# Designing a minibinder against a nitroreductase

The surface this binder covers combines an exposed β-strand edge with neighbouring helices and loops. It belongs to a nitroreductase from the Terrabacteria group, and the binder is a 64-residue miniprotein. Every structure and binding change described here is a computational prediction rather than an observation.

Target sequence: MAEDLPALNKDQIESAQYVIALFSDTDLVQRARKIARIGSKNLPDDMIGYFMETLPARFADFDEQTKGEYLALNAGLVAMNLVLALTDQGISSNIILGFDKTKTNTILDIDERFRPELLITVGYTDEKIEPSYRLPVDEIIEER

Starting binder: MLQDVLIVIVSPDDDDDPYRVVAVVDDDDDDVMAVSVLIPDGRLVLELYDSEGRLKKRYVLDPR

In silico complex, binder last:
């Protein structure tokens, strides 16, 4: 079988100039250390070590539901920043949530530590109607 | 702003390999805070900034 992503969105993926597959990093302790480092940039060096220990411990206390919610929310915020940047440049994009996430790491050769969250198609699906979207759709869509 | 995510860029420009990964953007540098995305003239450009707004890393991908 040559197709390894949900068939519903296959034409969009193959018609895009690029596809961004966005993964969250499930290692919350390492993420917490990065957050603490950013927030403590103006702190004395001896206080940074203390901060780096306390903040990761708080993230380590997340139960699995809270962890999943936090990861998905963060990925969604990143995705919206990407989409807004693309839209500001006049480039079409589409967020795809309905794909087989159980196969994505293998297909893209990405470590299972990373959780696939969403896909973003970039470019080209700005509707060259002729390739896969012929009459009567061409007659419905106004040409500009 | 951005927590560590992995940005994987796929180019579907080969009918025999439509899931070809052309870049993996891993921002585990210790002071990257923001990401911006541009596509000037068909090139995908990712720019990573630190908390002081300085450009730390820039990826430029041509369409092919």
């Amino acid at each position: 079988m040559a197709e390894d992503l949900p068939a519903l969105n296959k034409d969009q993926i193959e018609s895009a100039q690029y596809v961004i597959a966005l993964f969250s990093d499930t290692d919350l302790v390492q993420r917490a250390r990065k957050i603490a480092r950013i927030g403590s940039k103006n702190l004395p060096d001896d206080m940074i070590g203390y901060f780096m220990e306390t903040l990761p411990a708080r993230f380590a206390d997340f139960d699995e539901q809270t962890k999943g919610e936090y990861l998905a929310l963060n990925a969604g915020l990143v995705a919206m920043n990407l989409v807004l940047a693309l839209t500001d440049q006049g480039i079409s994009s589409n967020i795809i949530l309905g794909f087989d996430k159980t196969k994505t790491n293998t297909i893209l050769d990405i470590d299972e530590r990373f959780r696939p969250e969403l896909l973003i198609t970039v470019g080209y699906t700005d509707e060259k109607i002729e390739p896969s979207y012929r009459l009567p759709v061409d007659e419905i869509i106004e040409e500009r | 702003m951005l927590q560590d995510v992995l940005i994987v860029i796929v180019s579907p420009d080969d009918d025999d390999d439509p899931y070809r990964v052309v870049a993996v953007v891993d921002d585990d540098d210790d002071d990257v805070m923001a990401v911006s995305v541009l596509i000037p003239d068909g090139r995908l450009v990712l720019e990573l900034y630190d908390s002081e707004g300085r450009l730390k890393k820039r990826y430029v991908l041509d369409p092919r």

The binder's first strand pairs with the target's strand through backbone hydrogen bonds to Val19, Ala21 and Phe23. Substitutions always refer to the binder, and each variant is compared with the baseline, the best design so far.

## The N-terminus and the strands

Does predicted binding go up, down or stay flat with Leu2→Ala, Asp4→Asn, Ile9→Val and Leu61→Ala?

Result: Up, and this variant becomes the baseline. Asp4 only grazes the target, whereas Asn4 makes a backbone hydrogen bond with the target's Asp25 and rests against its Arg31. Removing a negative charge near Asp25 may help, though no substitution can be credited alone. Ala2 gives up contact with the target's Val78, while Val9 and Ala61 both lie against its Tyr18.

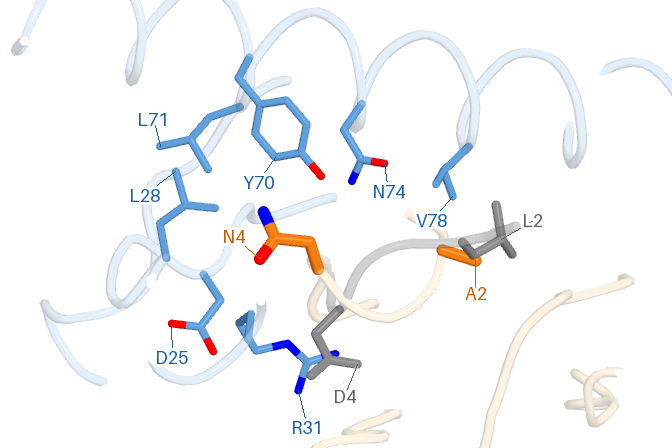
Asp4→Asn and Leu2→Ala near the target's Asp25, Arg31 and Val78, with old side chains in gray, new ones in orange and target residues in blue. Each close-up shows one of several predicted models, with close polar atoms joined by dashes; the discussion ignores those that don't recur across predictions.

Suppose someone claims that Val21→Phe with Leu38→Phe improves predicted binding. Do you agree?

Result: Disagree; the two designs come out about equal, and the baseline stays. Phe38 meets the target's Gln89 just as leucine does. Phe21 loses the target's Leu108, but binder Ile39 gains contact with the target's Gln17 and Tyr18, which may compensate.

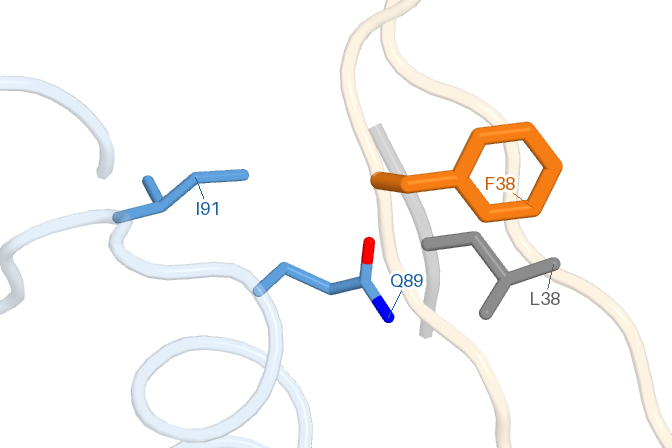
Leu38→Phe beside the target's Gln89 and Ile91.

Does Met1→Lys make the modelled binder stickier?

Result: No, about equally sticky, so it is not kept. Methionine only brushes the target's Ile35, while lysine lies against its Leu77. Backbone hydrogen bonds to the target's Asn81 and Gln89 disappear, perhaps cancelling any gain.

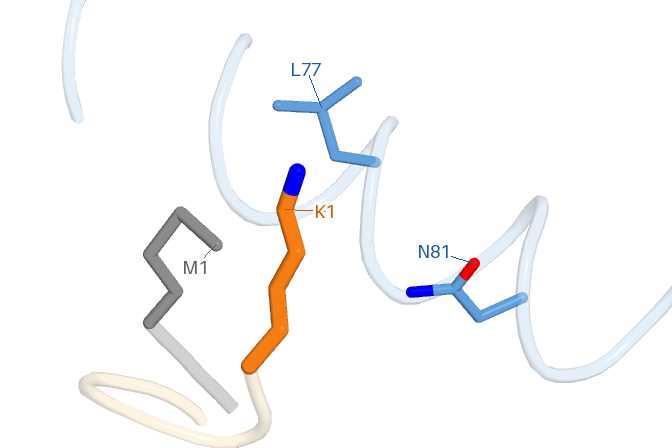
Met1→Lys near the target's Leu77 and Asn81, with the old binder laid onto the new pose.

Would you rate Gln3→Leu as positive, negative or null for predicted affinity?

Result: Positive, most likely, and Leu3 joins the baseline. Glutamine skims the target's Arg31, whereas leucine lightly touches its Asn74 and Val78. A nonpolar side chain plausibly suits Val78, though such faint contact explains little. Farther away, binder Ile39 settles against the target's Gln17 and Tyr18.

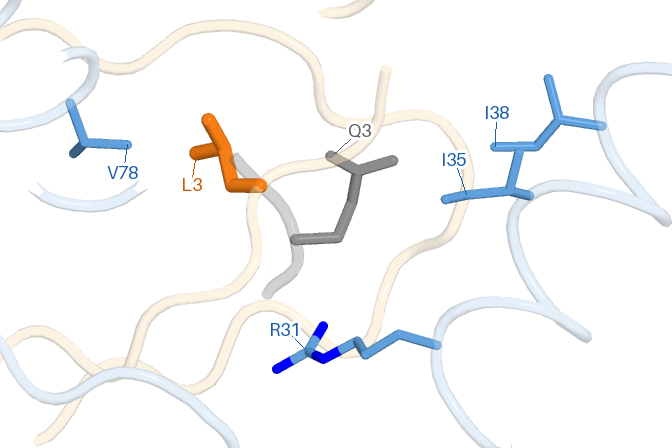
Gln3→Leu among the target's Arg31, Ile35, Ile38 and Val78.

## The loops and the paired strand

Are Pro18→Val, Val21→Met, Asp27→Glu and Asp29→His together likely to hurt the interaction?

Result: Yes, the model expects them to hurt, and they are dropped. Met21 loses valine's contact with the target's Leu108, and Glu27 loses a backbone hydrogen bond to its Arg31. The salt bridge from binder Asp26 to Arg31 also goes. Val18 and His29 offer little contact in return, and the blame cannot be divided.

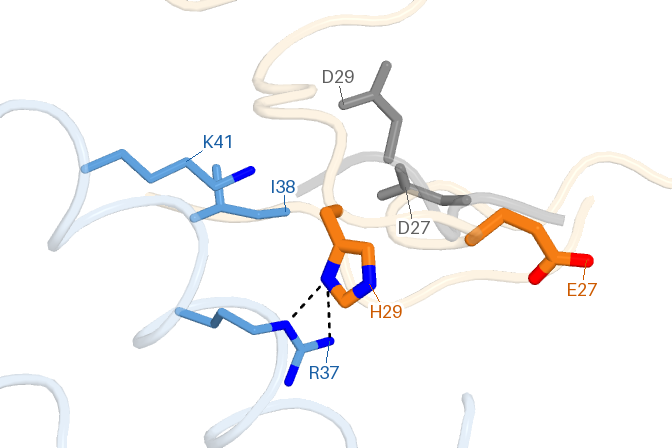
Asp27→Glu and Asp29→His near the target's Arg37, Ile38 and Lys41, with the old binder laid onto the new pose.

Does Ile39→Trp make a better binder in the model?

Result: No, a worse one, so Ile39 stays. Tryptophan keeps isoleucine's contacts with the target's Gln17, Tyr18 and Ile91 and also reaches its Val122. However, binder Gly42 loses its backbone hydrogen bond to Tyr18, and the Asp26 salt bridge breaks. The bulky ring may gain its extra contact by displacing the rest of the binder.

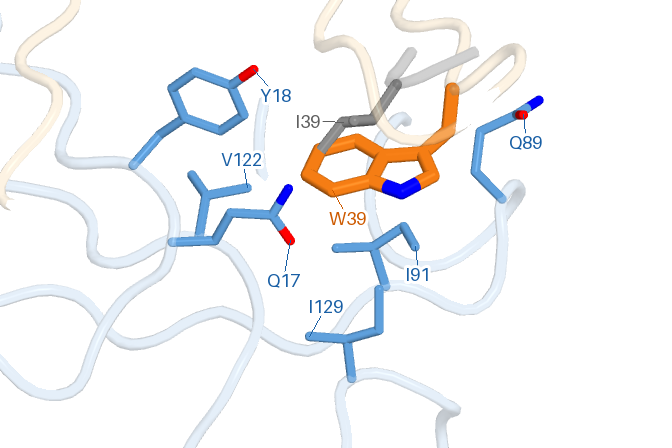
Ile39→Trp among the target's Gln17, Tyr18, Ile91 and Val122.

Up, down or flat: where do Ala2→Leu, Ile7→Leu, Val10→Leu and Asp27→Val take predicted binding?

Result: Down, and none is kept. Leu7 extends from the target's Leu22 to its Ile20 and Leu82, and Leu10 retains valine's contacts. But Leu2 rests less firmly on the target's Ile35, and both Val27's backbone and binder Asp26 lose their bonds to its Arg31. These losses may outweigh the added hydrophobic contact.

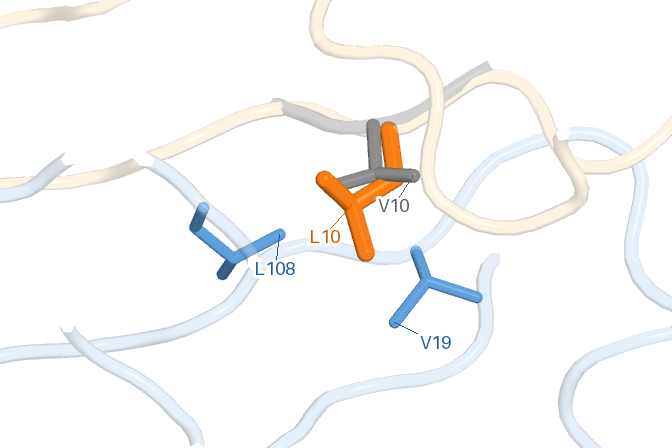
Val10→Leu beside the target's Val19 and Leu108.

Do you agree that Tyr19→Glu with Leu44→Ile should bind better than the baseline?

Result: Disagree; it is predicted to bind far worse and is discarded. Binder Tyr19 covers the target's Leu8, Ile13 and Ile107, a greasy patch where charged glutamate finds no steady contact. Ile44 still touches the target's Tyr18, but loses leucine's backbone hydrogen bond to it and contact with its Ile20. Either substitution could be responsible.

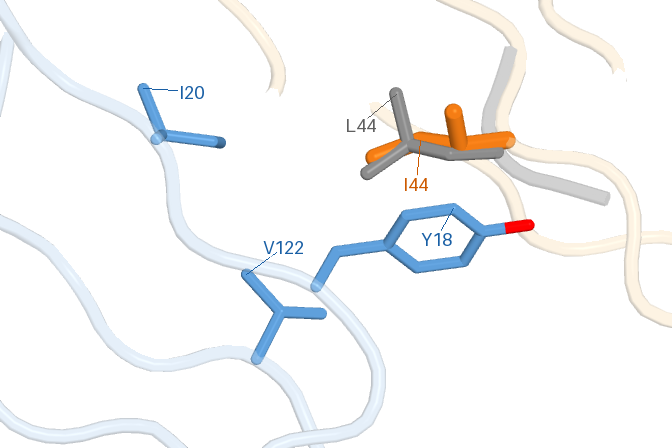
Leu44→Ile near the target's Tyr18, Ile20 and Val122.

## The chain ends and the sheet

Do Asn4→Glu and Asp62→Arg make the modelled binder stickier?

Result: Yes, stickier, and both enter the baseline. Glu4 trades asparagine's hydrogen bonds with the target's Asp25 and Arg31 for packing against its Ile35 and a hydrogen bond to its Tyr70. The longer side chain may reach a more favorable site. Position 62 has no steady target contact before or after, so any effect there is presumably indirect.

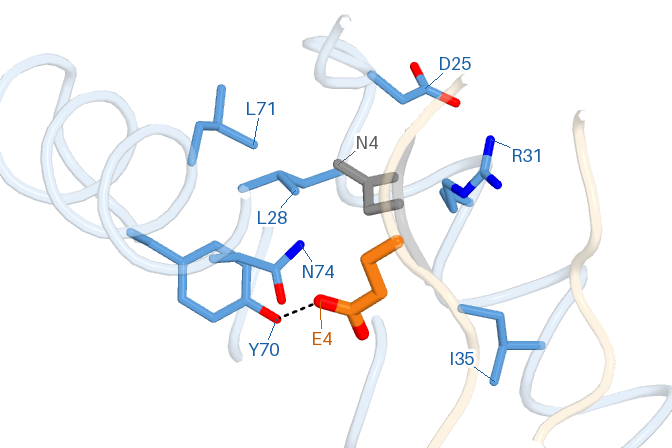
Asn4→Glu among the target's Asp25, Arg31, Ile35 and Tyr70.

How would you rate Leu6→Phe, Val10→Tyr, Pro18→His and Ile39→Val for predicted affinity?

Result: Strongly negative, most likely, so the baseline holds. Leu6 nestles among the target's Phe23, Ile110 and Phe114, but phenylalanine packs only against Phe114. Val39 loses the target's Gln17 and Tyr18, and His18 makes no steady contact. Tyr10 keeps valine's partners, while binder Tyr19 and Val21 slip off the target's Ile107 and Leu108. Strand pairing survives, suggesting that side-chain fit is the trouble.

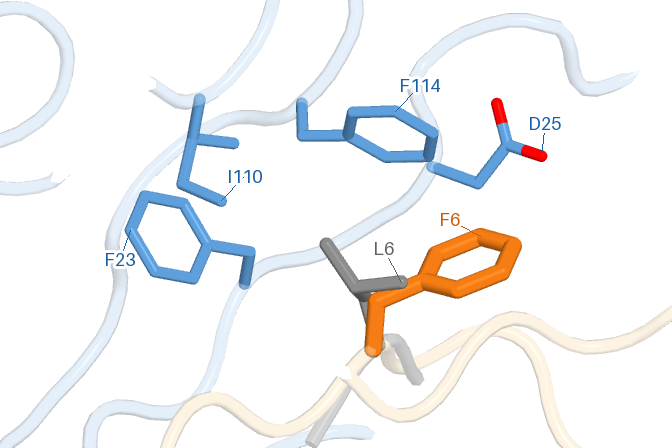
Leu6→Phe beside the target's Phe23, Ile110 and Phe114.

Would you expect Pro12→Arg, Tyr19→Phe, Val37→Asp and Arg64→Gln to hurt the interaction?

Result: Yes, predicted binding suffers greatly, and all are rejected. Arg12 leaves proline's contact with the target's Ile13 for its Glu14. Phe19 keeps Ile13 but loses the target's Leu5 and Ile107. Asp37 comes away from the target's Leu82 and Leu86, and Gln64 gives up arginine's contacts with its Gln17, Tyr18 and Tyr124. This variant alone cannot separate those effects.

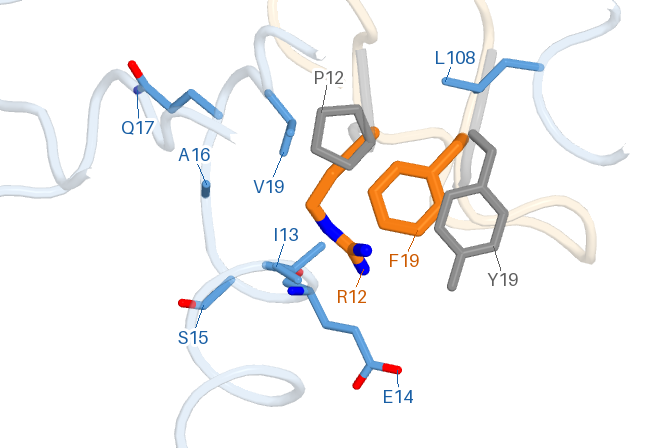
Pro12→Arg and Tyr19→Phe near the target's Ile13, Glu14 and Leu108.

Does Val37→Asp on its own make a better binder?

Result: No, a far worse one by prediction, so valine stays. Val37 packs against the target's Leu82 and Leu86 and makes a backbone hydrogen bond to its Gln89. Aspartate loses all of this, and nearby binder Val35 lets go of the target's Asn81. A carboxylate is probably too costly to bury against leucines.

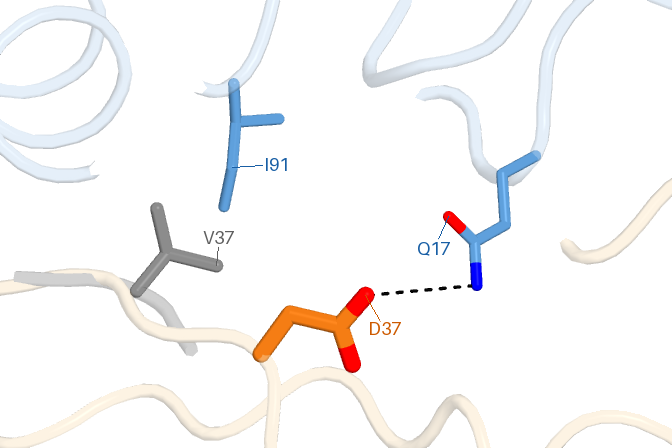
Val37→Asp near the target's Gln17 and Ile91, with the old binder laid onto the new pose.

With Pro12→Arg alone, is predicted binding up, down or flat?

Result: Sharply down, and proline stays. Where proline simply rests on the target's Ile13, arginine hydrogen-bonds to the backbone of Ile13 and Gln17 and lies along Ala16 to Val19. Binder Ala2, Val22 and Val35 lose packing elsewhere. The local contacts do not explain the drop; proline's rigidity may help hold this loop in shape.

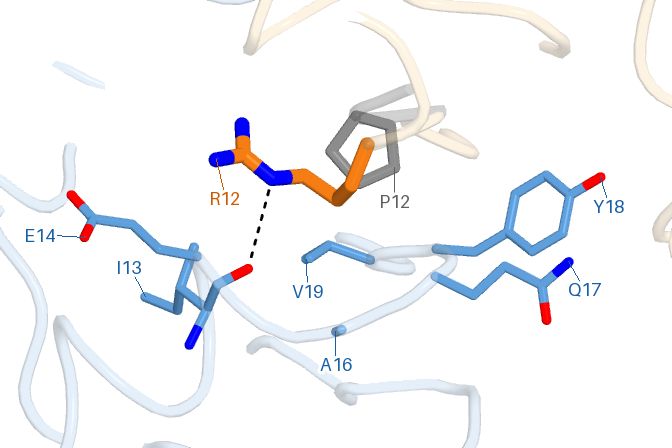
Pro12→Arg beside the target's Ile13, Ala16, Gln17, Tyr18 and Val19.

Consider the claim that Val8→Lys, Asp30→Asn, Leu38→Ala and Leu44→Phe improve on the baseline. Do you agree?

Result: Disagree; predicted binding is far worse, and the variant is set aside. The model cannot place this binder reliably, so its new contacts are unknown. In the baseline, Val8 pairs with the target's Ala21 and sits against its Phe23 and Ile110, an unwelcoming place for a charge. Lysine is a plausible culprit, but the other substitutions may contribute.

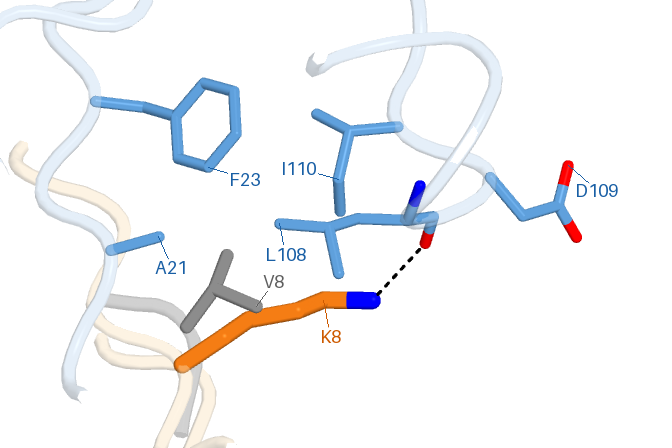
Val8→Lys near the target's Ala21, Phe23 and Ile110.

## Along the target's helices

Does Leu3→Asn make the modelled binder stickier?

Result: No, much less sticky, so leucine stays. In this baseline, Leu3 packs against the target's Val78. Asparagine keeps the backbone hydrogen bond to the target's Arg31 but moves to its Ile35. Since leucine also outperforms glutamine, this position appears to prefer a hydrophobic side chain to an amide.

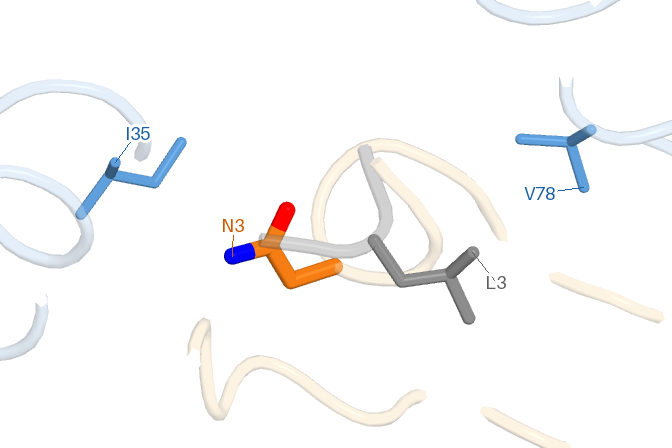
Leu3→Asn near the target's Ile35 and Val78.

Is Ala34→Ile positive, negative or null for predicted affinity?

Result: Negative, most likely, and alanine stays. Both side chains only graze the target's Asn81, so the contacts leave this decline unexplained.

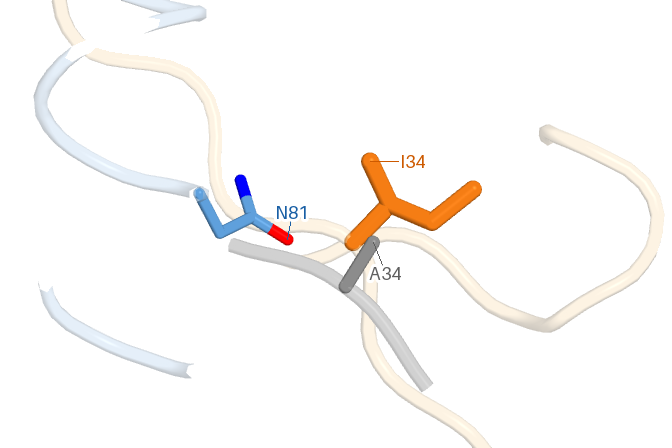
Ala34→Ile beside the target's Asn81.

## The complete interface

The best design carries Leu2→Ala, Gln3→Leu, Asp4→Glu, Ile9→Val, Leu61→Ala and Asp62→Arg. It is predicted to bind far better than the starting binder, with a confidently modelled interface.

Final binder: MALEVLIVVVSPDDDDDPYRVVAVVDDDDDDVMAVSVLIPDGRLVLELYDSEGRLKKRYVARPR

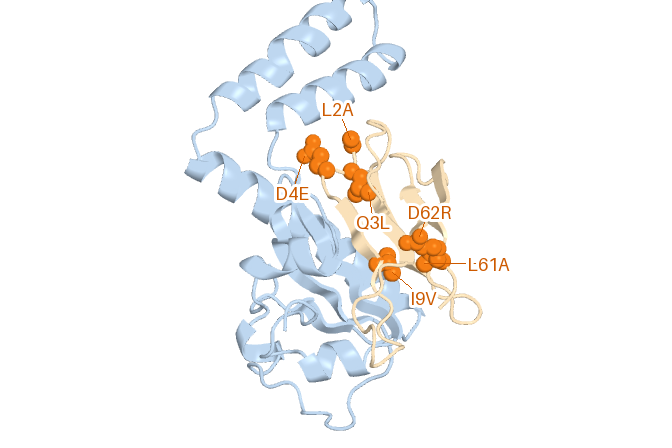
The final complex, with the target in pale blue, the binder in pale orange and side chains that differ from the start as orange spheres.

The predictions favor a strand paired with the target's Val19, Ala21 and Phe23, carrying aliphatic side chains at binder positions 6, 8 and 10. Against the target's helices, they favor hydrophobic Leu3 at Val78 and Val37 at Leu82 and Leu86. Binder Pro12 and Tyr19 cover the target's Ile13 region, while binder Ile39, Leu44 and Arg64 surround its Tyr18. Acidic residues suit the polar rim, where binder Glu4, Asp26 and Asp28 meet the target's Tyr70, Arg31 and Lys34, respectively.

Single substitutions give the clearest predicted warnings: avoid an amide at binder position 3, arginine at 12, isoleucine at 34, aspartate at 37 and tryptophan at 39. Charges at 8 and 19 also look unfavorable, although they appear only alongside other substitutions.